A binder for this site on NinB, a protein from Pseudomonadota, had to cover nonpolar patches on a helical surface while accommodating the acidic and basic side chains around them. Burying nonpolar surface generally helps association, but taking water away from a charge is costly unless a partner replaces it. All structures and outcomes here came from computation, not from experiment.

Target sequence: MTHFILRPENARDRMAAAWHFACQFLELGKAARVEVRELLPKRSIEQNARLWALLTDISQQVEWPVDGKLQRLAPEEWKDVFTAALTKHQRVAQGIDGGFVMLGARTSRMTVAEMCDLQTLIEAFGAERGVQWSDLHFKERRVA

Starting binder sequence: STEALLASIIDLAETIINLAILVIEAIEAGNPEYREEIENREKLIPFLTKQLRRLIRKYRRRQQ

The 64-residue minibinder met the target with two helices. Each step changed the parent, meaning the best design up to that point.

The first step was S8W/L22E. In the binder's first helix, Ser8 had rested against target Trp52 and hydrogen-bonded to target Lys79, while Leu22 had lain against target Lys42 and Ile45. The modelled interaction became much weaker. No reliable binding arrangement emerged, so crowding by the indole and loss of a nonpolar contact at position 22 both remained possible causes.

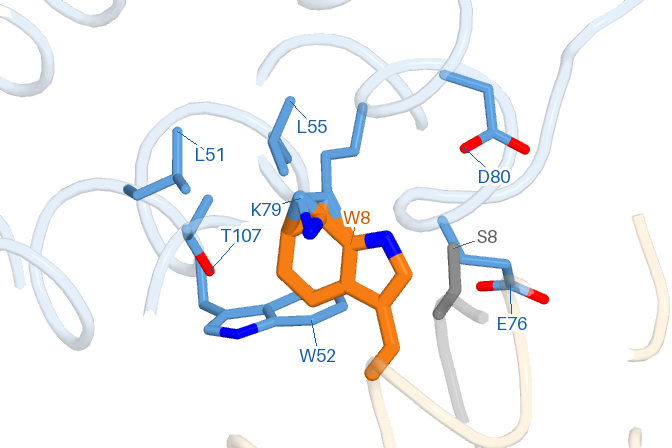
S8W is shown near target Trp52 and Lys79, with the old side chain gray, the new one orange and target residues blue. In every panel, a dashed line is a polar contact in that particular model; the text counts only contacts that most of the models share.

D11T/T15H altered the middle of that helix. Binder Asp11 had formed salt bridges with target Lys79 and Arg106 and hydrogen bonds with target Thr107 and Ser108; binder Thr15 had touched target Asn48 and Ala49. The pair was computed to be highly unfavorable, and the binder could not be placed with confidence. Removing a well-connected carboxylate may have been costly, as may adding a ring at position 15.

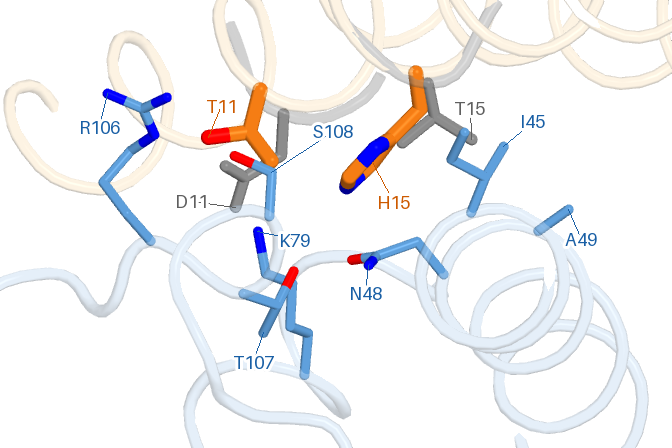
D11T/T15H is overlaid on the parent's pose, near target Asn48, Ala49, Lys79 and Ser108.

Next came A7D/I17D, also in the first helix, where Ala7 had touched target Arg106 and Ile17 had lacked a steady partner. The modelled interaction grew much stronger, and both changes were kept. Binder Asp7 still lay against target Arg106, while binder Asp17 gained a salt bridge to target Arg37. That charge pair offered a plausible explanation, although neither change was tested alone.

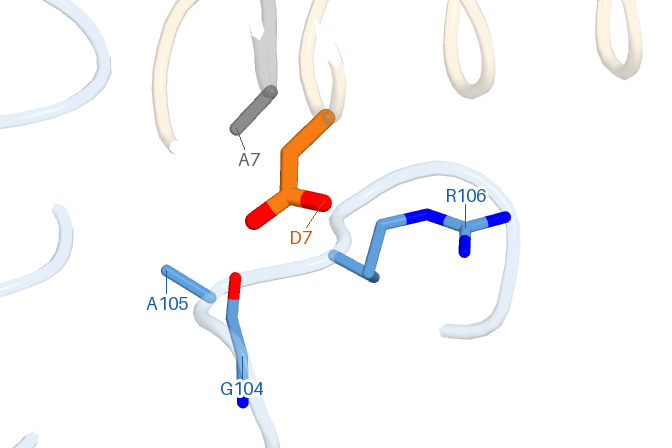
A7D is shown beside target Gly104, Ala105 and Arg106.

S8F/I24L/F47Q spanned both binder helices. Ser8 had contacted target Trp52 and Lys79, Ile24 had grazed target Met1 and His3, and the second helix's Phe47 had covered target Trp52, Ala53, Thr56 and Leu136. The result was a far weaker modelled interaction, with no dependable pose. Bulk at position 8 or polarity at position 47 could have been responsible.

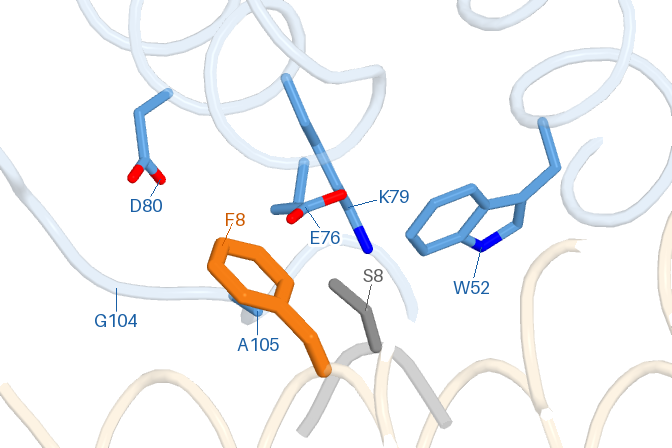
S8F is shown with target Trp52, Glu76, Lys79 and Asp80.

S8N changed only the binder serine beside target Trp52 and Lys79. It was computed to be favorable and entered the parent. Asn8 preserved both contacts, and the nearby network shifted. Binder Asp11 gained hydrogen bonds to target Asn48 and Trp52 while giving up target Arg106 and the backbone of target Thr107, and binder Thr15 gained a hydrogen bond to target Asn48. The compact amide may have helped by settling the helix differently.

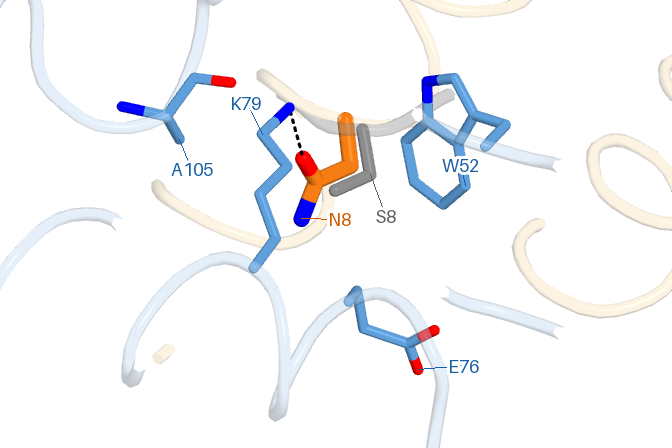
S8N is shown among target Trp52, Glu76 and Lys79.

D11E/N18M/E36M replaced binder Asp11, then bonded to target Asn48, Trp52, Lys79 and Ser108; binder Asn18, against target Ile45; and binder Glu36, which had no lasting contact. The modelled interaction weakened. Glu11 held target Lys79 and bonded to target Thr107, but the binder's hydrogen bonds to target Asn48 and Trp52 disappeared. Met18 still touched target Ile45 and Met36 stayed free, suggesting that the longer acid fitted the network less well.

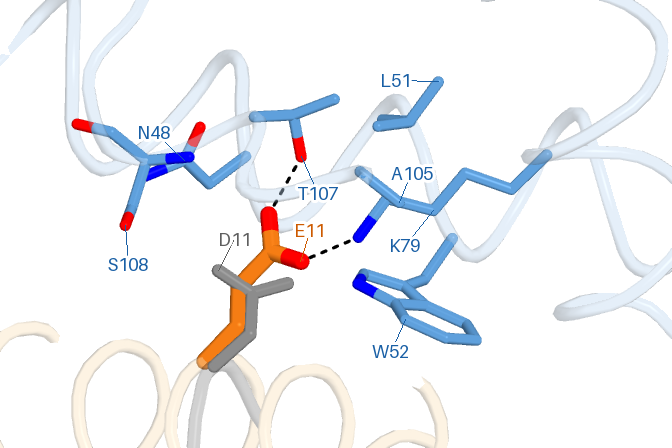
D11E is shown with target Asn48, Trp52, Lys79, Thr107 and Ser108.

In K43A/F47Y, binder Lys43 had only brushed target Leu136, whereas Phe47 had occupied the patch around target Ala53. This step was computed to be strongly unfavorable. Ala43 made no steady contact. Tyr47 kept target Ala53 and Thr56 and hydrogen-bonded to target Asp57, but left target Trp52 and Leu136, and binder Leu19 lost target Ile45. The new bond apparently did not repay the lost packing.

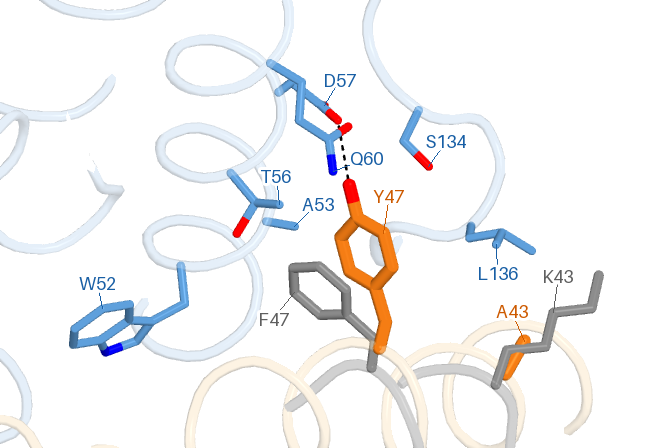
K43A/F47Y is shown near target Trp52, Ala53, Thr56, Asp57 and Leu136.

E14R/I24A/F47Q involved binder Glu14, salt-bridged to target Arg106, along with Ile24 against target Met1 and Phe47 on its largely nonpolar patch. The modelled interaction weakened sharply. Arg14 and Ala24 had no stable partners, and Gln47 merely skimmed target Ala53. Both charge reversal beside an arginine and reduced hydrophobic contact could have contributed.

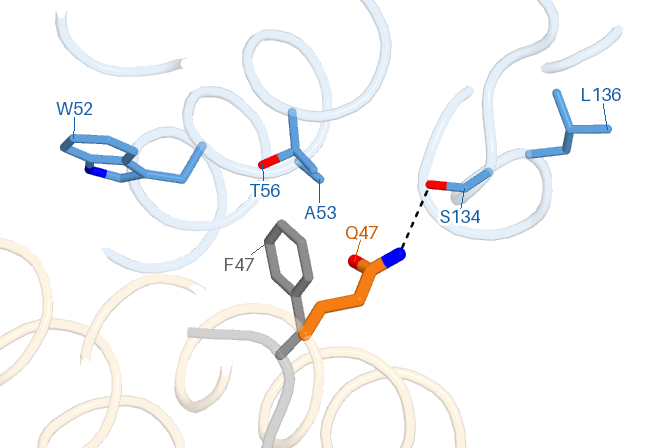
F47Q is shown with target Trp52, Ala53, Thr56 and Leu136.

E37R/F47H changed the same phenylalanine together with binder Glu37, which had paired with target Lys42 while sitting near the like charge of target Glu46. A much weaker modelled interaction followed. Arg37 bridged to target Glu46, His47 retained only target Thr56, with a hydrogen bond, and binder Asn40 lost target Phe138. Exchanging salt bridges probably did little to offset the uncovered patch.

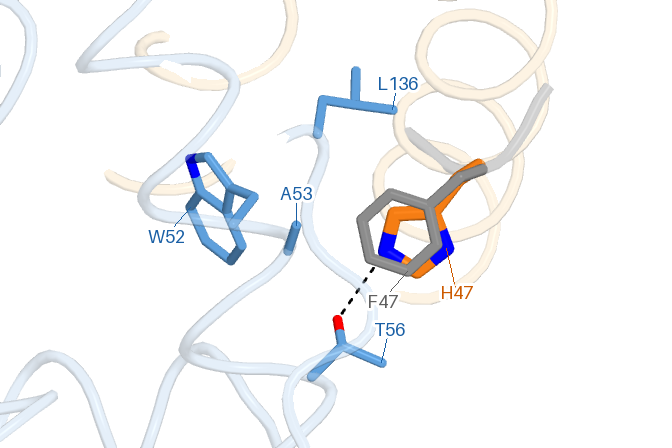
F47H is shown near target Trp52, Ala53, Thr56 and Leu136.

K43L/F47E replaced the binder lysine at the edge of target Leu136 and the phenylalanine packed beside it. The combination was computed to be very unfavorable. Neither new side chain held a target contact, although binder Glu36 reached target Arg141. A carboxylate was probably too costly to bury on this patch.

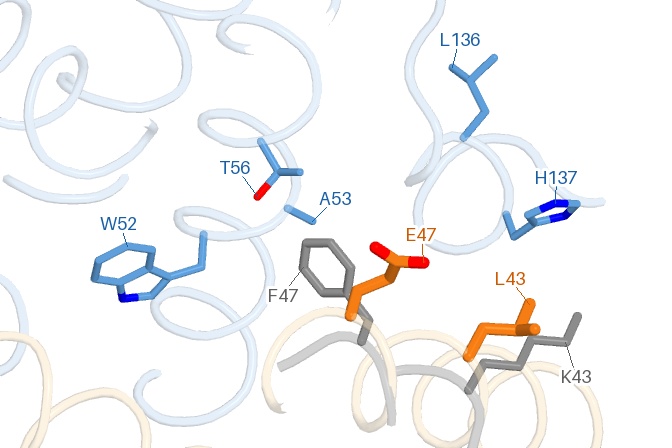
K43L/F47E is shown with target Trp52, Ala53, Leu136 and His137.

For D7Y/K58H, binder Asp7 had by then only a glancing contact with target Arg106, and Lys58, late in the second helix, had a salt bridge to target Glu76. The modelled interaction became far weaker. Tyr7 and His58 touched those respective partners only lightly; binder Asn8 gained target Glu76 and binder Asn40 lost target Phe138. The missing salt bridge was a likely contributor.

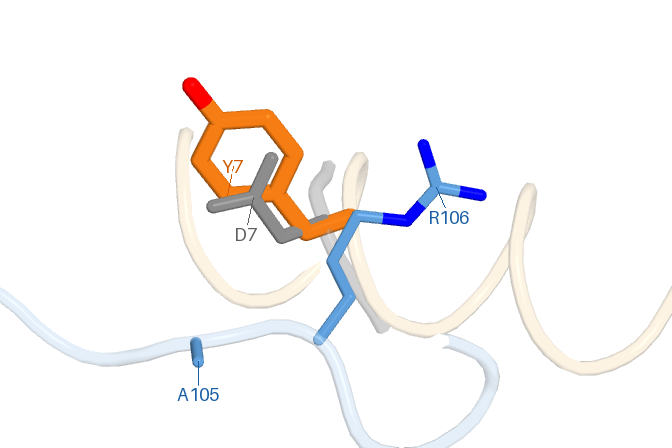
D7Y is shown beside target Ala105 and Arg106.

N18H exchanged the binder asparagine lying against target Ile45. The change was computed to be unfavorable. His18 kept that contact and added target Leu40, so the contacts did not explain the result.

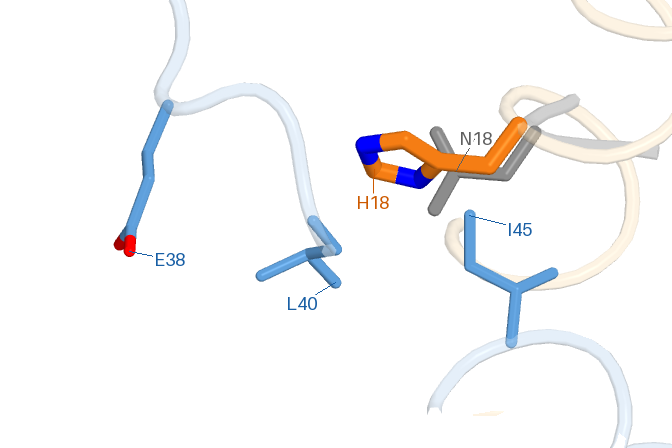
N18H is shown with target Glu38, Leu40 and Ile45.

I10D/R41D/F47V followed. Binder Ile10 had grazed target Arg106, binder Arg41 had paired with target Glu46 close to the positive target Lys42, and Phe47 had spanned target Trp52, Ala53, Thr56 and Leu136. The modelled interaction strengthened, and all three changes were carried forward. Asp10 remained marginal, Asp41 lay against target Glu46 despite their like charges, Val47 touched only target Ala53, and binder Asn40 lost target Phe138. These contacts did not account for the gain. Added negative charge may have suited the nearby basic residues, while valine kept position 47 nonpolar.

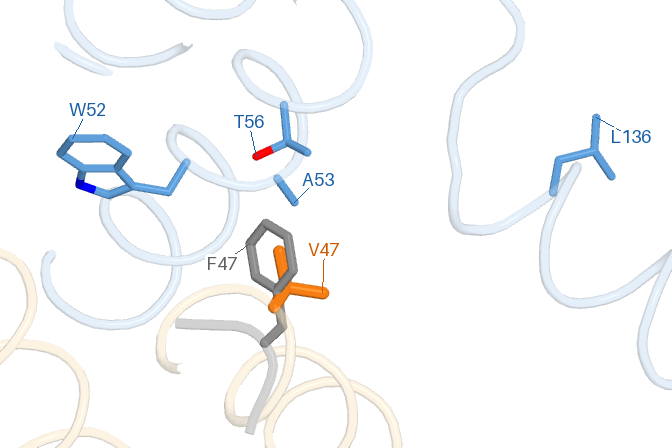
F47V is shown with target Trp52, Ala53, Thr56 and Leu136.

E14Q/L44V altered binder Glu14, now bridged to target Arg106 and Arg109, and the second helix's Leu44, which had nestled against target Ala49 and Arg50. The modelled interaction was greatly weakened, leaving the pose uncertain. Neutralizing the acid, shortening the leucine or both may have removed important support.

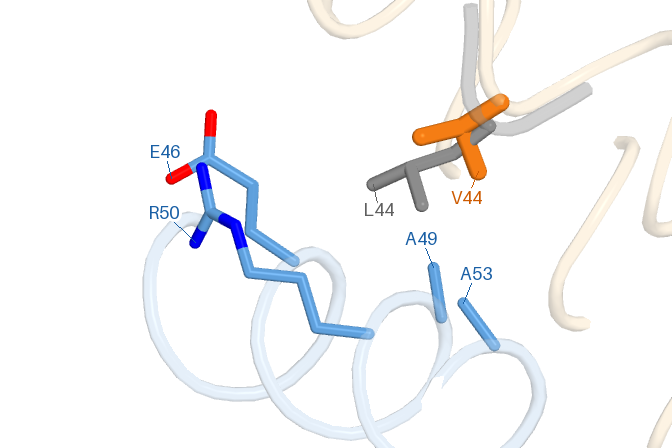
L44V is overlaid on the parent's pose, near target Glu46, Ala49, Arg50 and Ala53.

D11R/L55N replaced the binder aspartate linked to target Asn48, Trp52, Lys79, Arg106 and Ser108, and the binder leucine resting on target Glu76. It was computed to be highly unfavorable and gave no trustworthy complex. A long cation near target Lys79 and Arg106 would probably have been repelled, though the effect of Asn55 could not be separated.

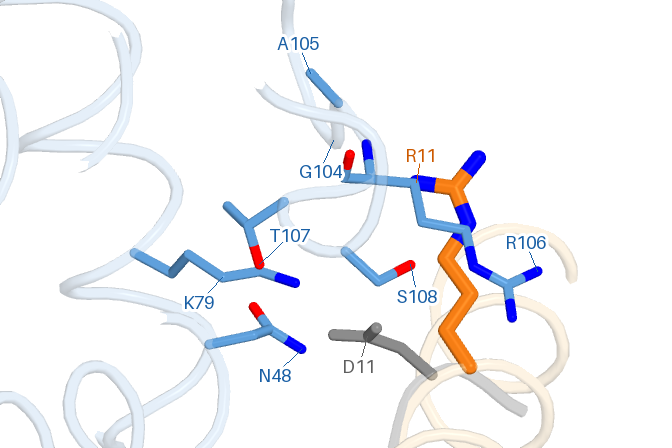
D11R is overlaid on the parent's pose, among target Asn48, Lys79, Arg106 and Ser108.

In L44Q/Q51H, binder Leu44 had contacted target Ala49 and Arg50, and binder Gln51 had just reached target Thr56 and Pro75. The modelled interaction got much weaker. Gln44 kept target Ala49 and bonded to the backbone of target Arg50, while His51 bonded to target Thr56 and leaned on target Pro75. The new hydrogen bonds may not have covered the cost of burying polar groups.

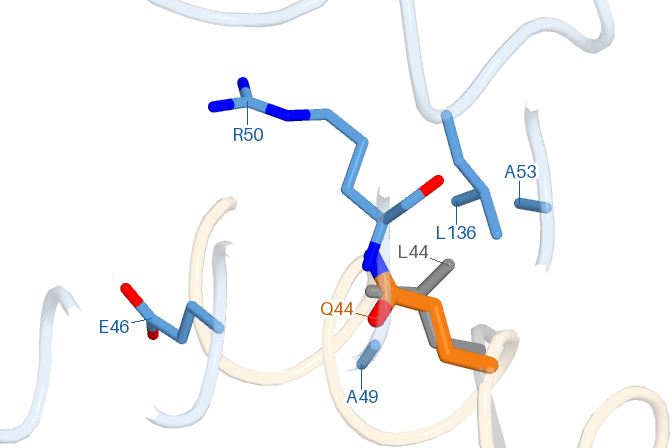
L44Q is shown with target Ala49, Arg50, Ala53 and Leu136.

D10I/D17I/L44I put isoleucine in place of binder Asp10, at the fringe of target Arg106; Asp17, paired with target Arg37; and Leu44, against target Ala49 and Arg50. The set was computed to be strongly unfavorable, with no reliable placement. Lost negative charge and altered branching at position 44 were both plausible causes.

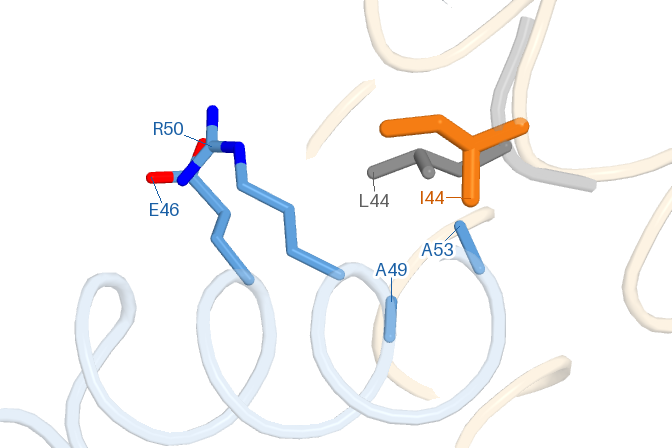
L44I is overlaid on the parent's pose, near target Glu46, Ala49, Arg50 and Ala53.

N8F/D17I/L44I combined the same replacements of Asp17 and Leu44 with a change to binder Asn8, the partner of target Trp52 and Lys79. The modelled interaction weakened greatly, and its geometry was uncertain. Crowding at position 8 may have added to the loss of a salt bridge and of leucine's shape.

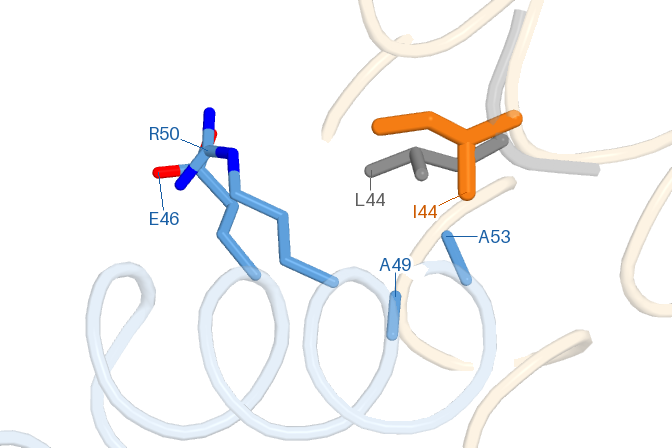
L44I from this variant is placed on the parent's pose, beside target Ala49 and Arg50.

The best design was therefore A7D/S8N/I10D/I17D/R41D/F47V, with a confidently predicted interface and a modelled interaction much stronger than at the start.

Final binder sequence: STEALLDNIDDLAETIDNLAILVIEAIEAGNPEYREEIENDEKLIPVLTKQLRRLIRKYRRRQQ

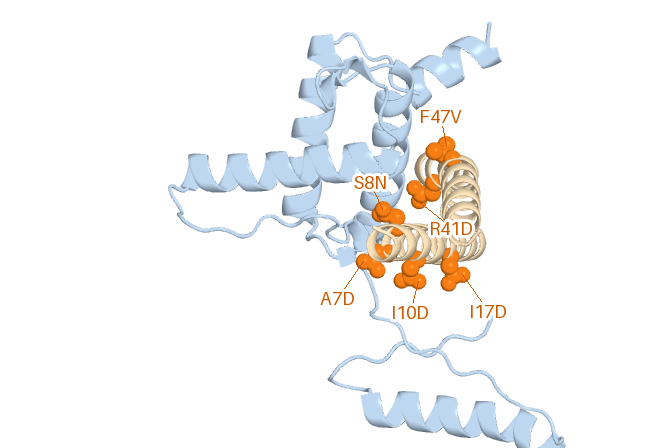
The final complex is shown with the target pale blue, the binder pale orange and side chains that differ from the start as orange spheres.

The predictions favored an acidic first helix: Asp11 in the network of target Asn48, Trp52, Lys79 and Ser108, Glu14 facing target Arg106 and Arg109, and Asp17 facing target Arg37. Binder position 8 suited a compact polar residue, with asparagine the only gain isolated by a single change. Nonpolar contact came from binder Leu12 and Leu48 on target Trp52 and binder Leu19 and Leu22 on target Ile45, though these went mostly untested. On the second helix, the predictions favored leucine at 44, a nonpolar valine or phenylalanine at 47, and lysine at 58 opposite target Glu76. They argued against histidine at 18 and, on the evidence of combined changes only, against aromatic bulk at 8, replacing the acids at 11, 14 or 17, reshaping Leu44, and polar or charged groups at 47, even when these offered a new hydrogen bond.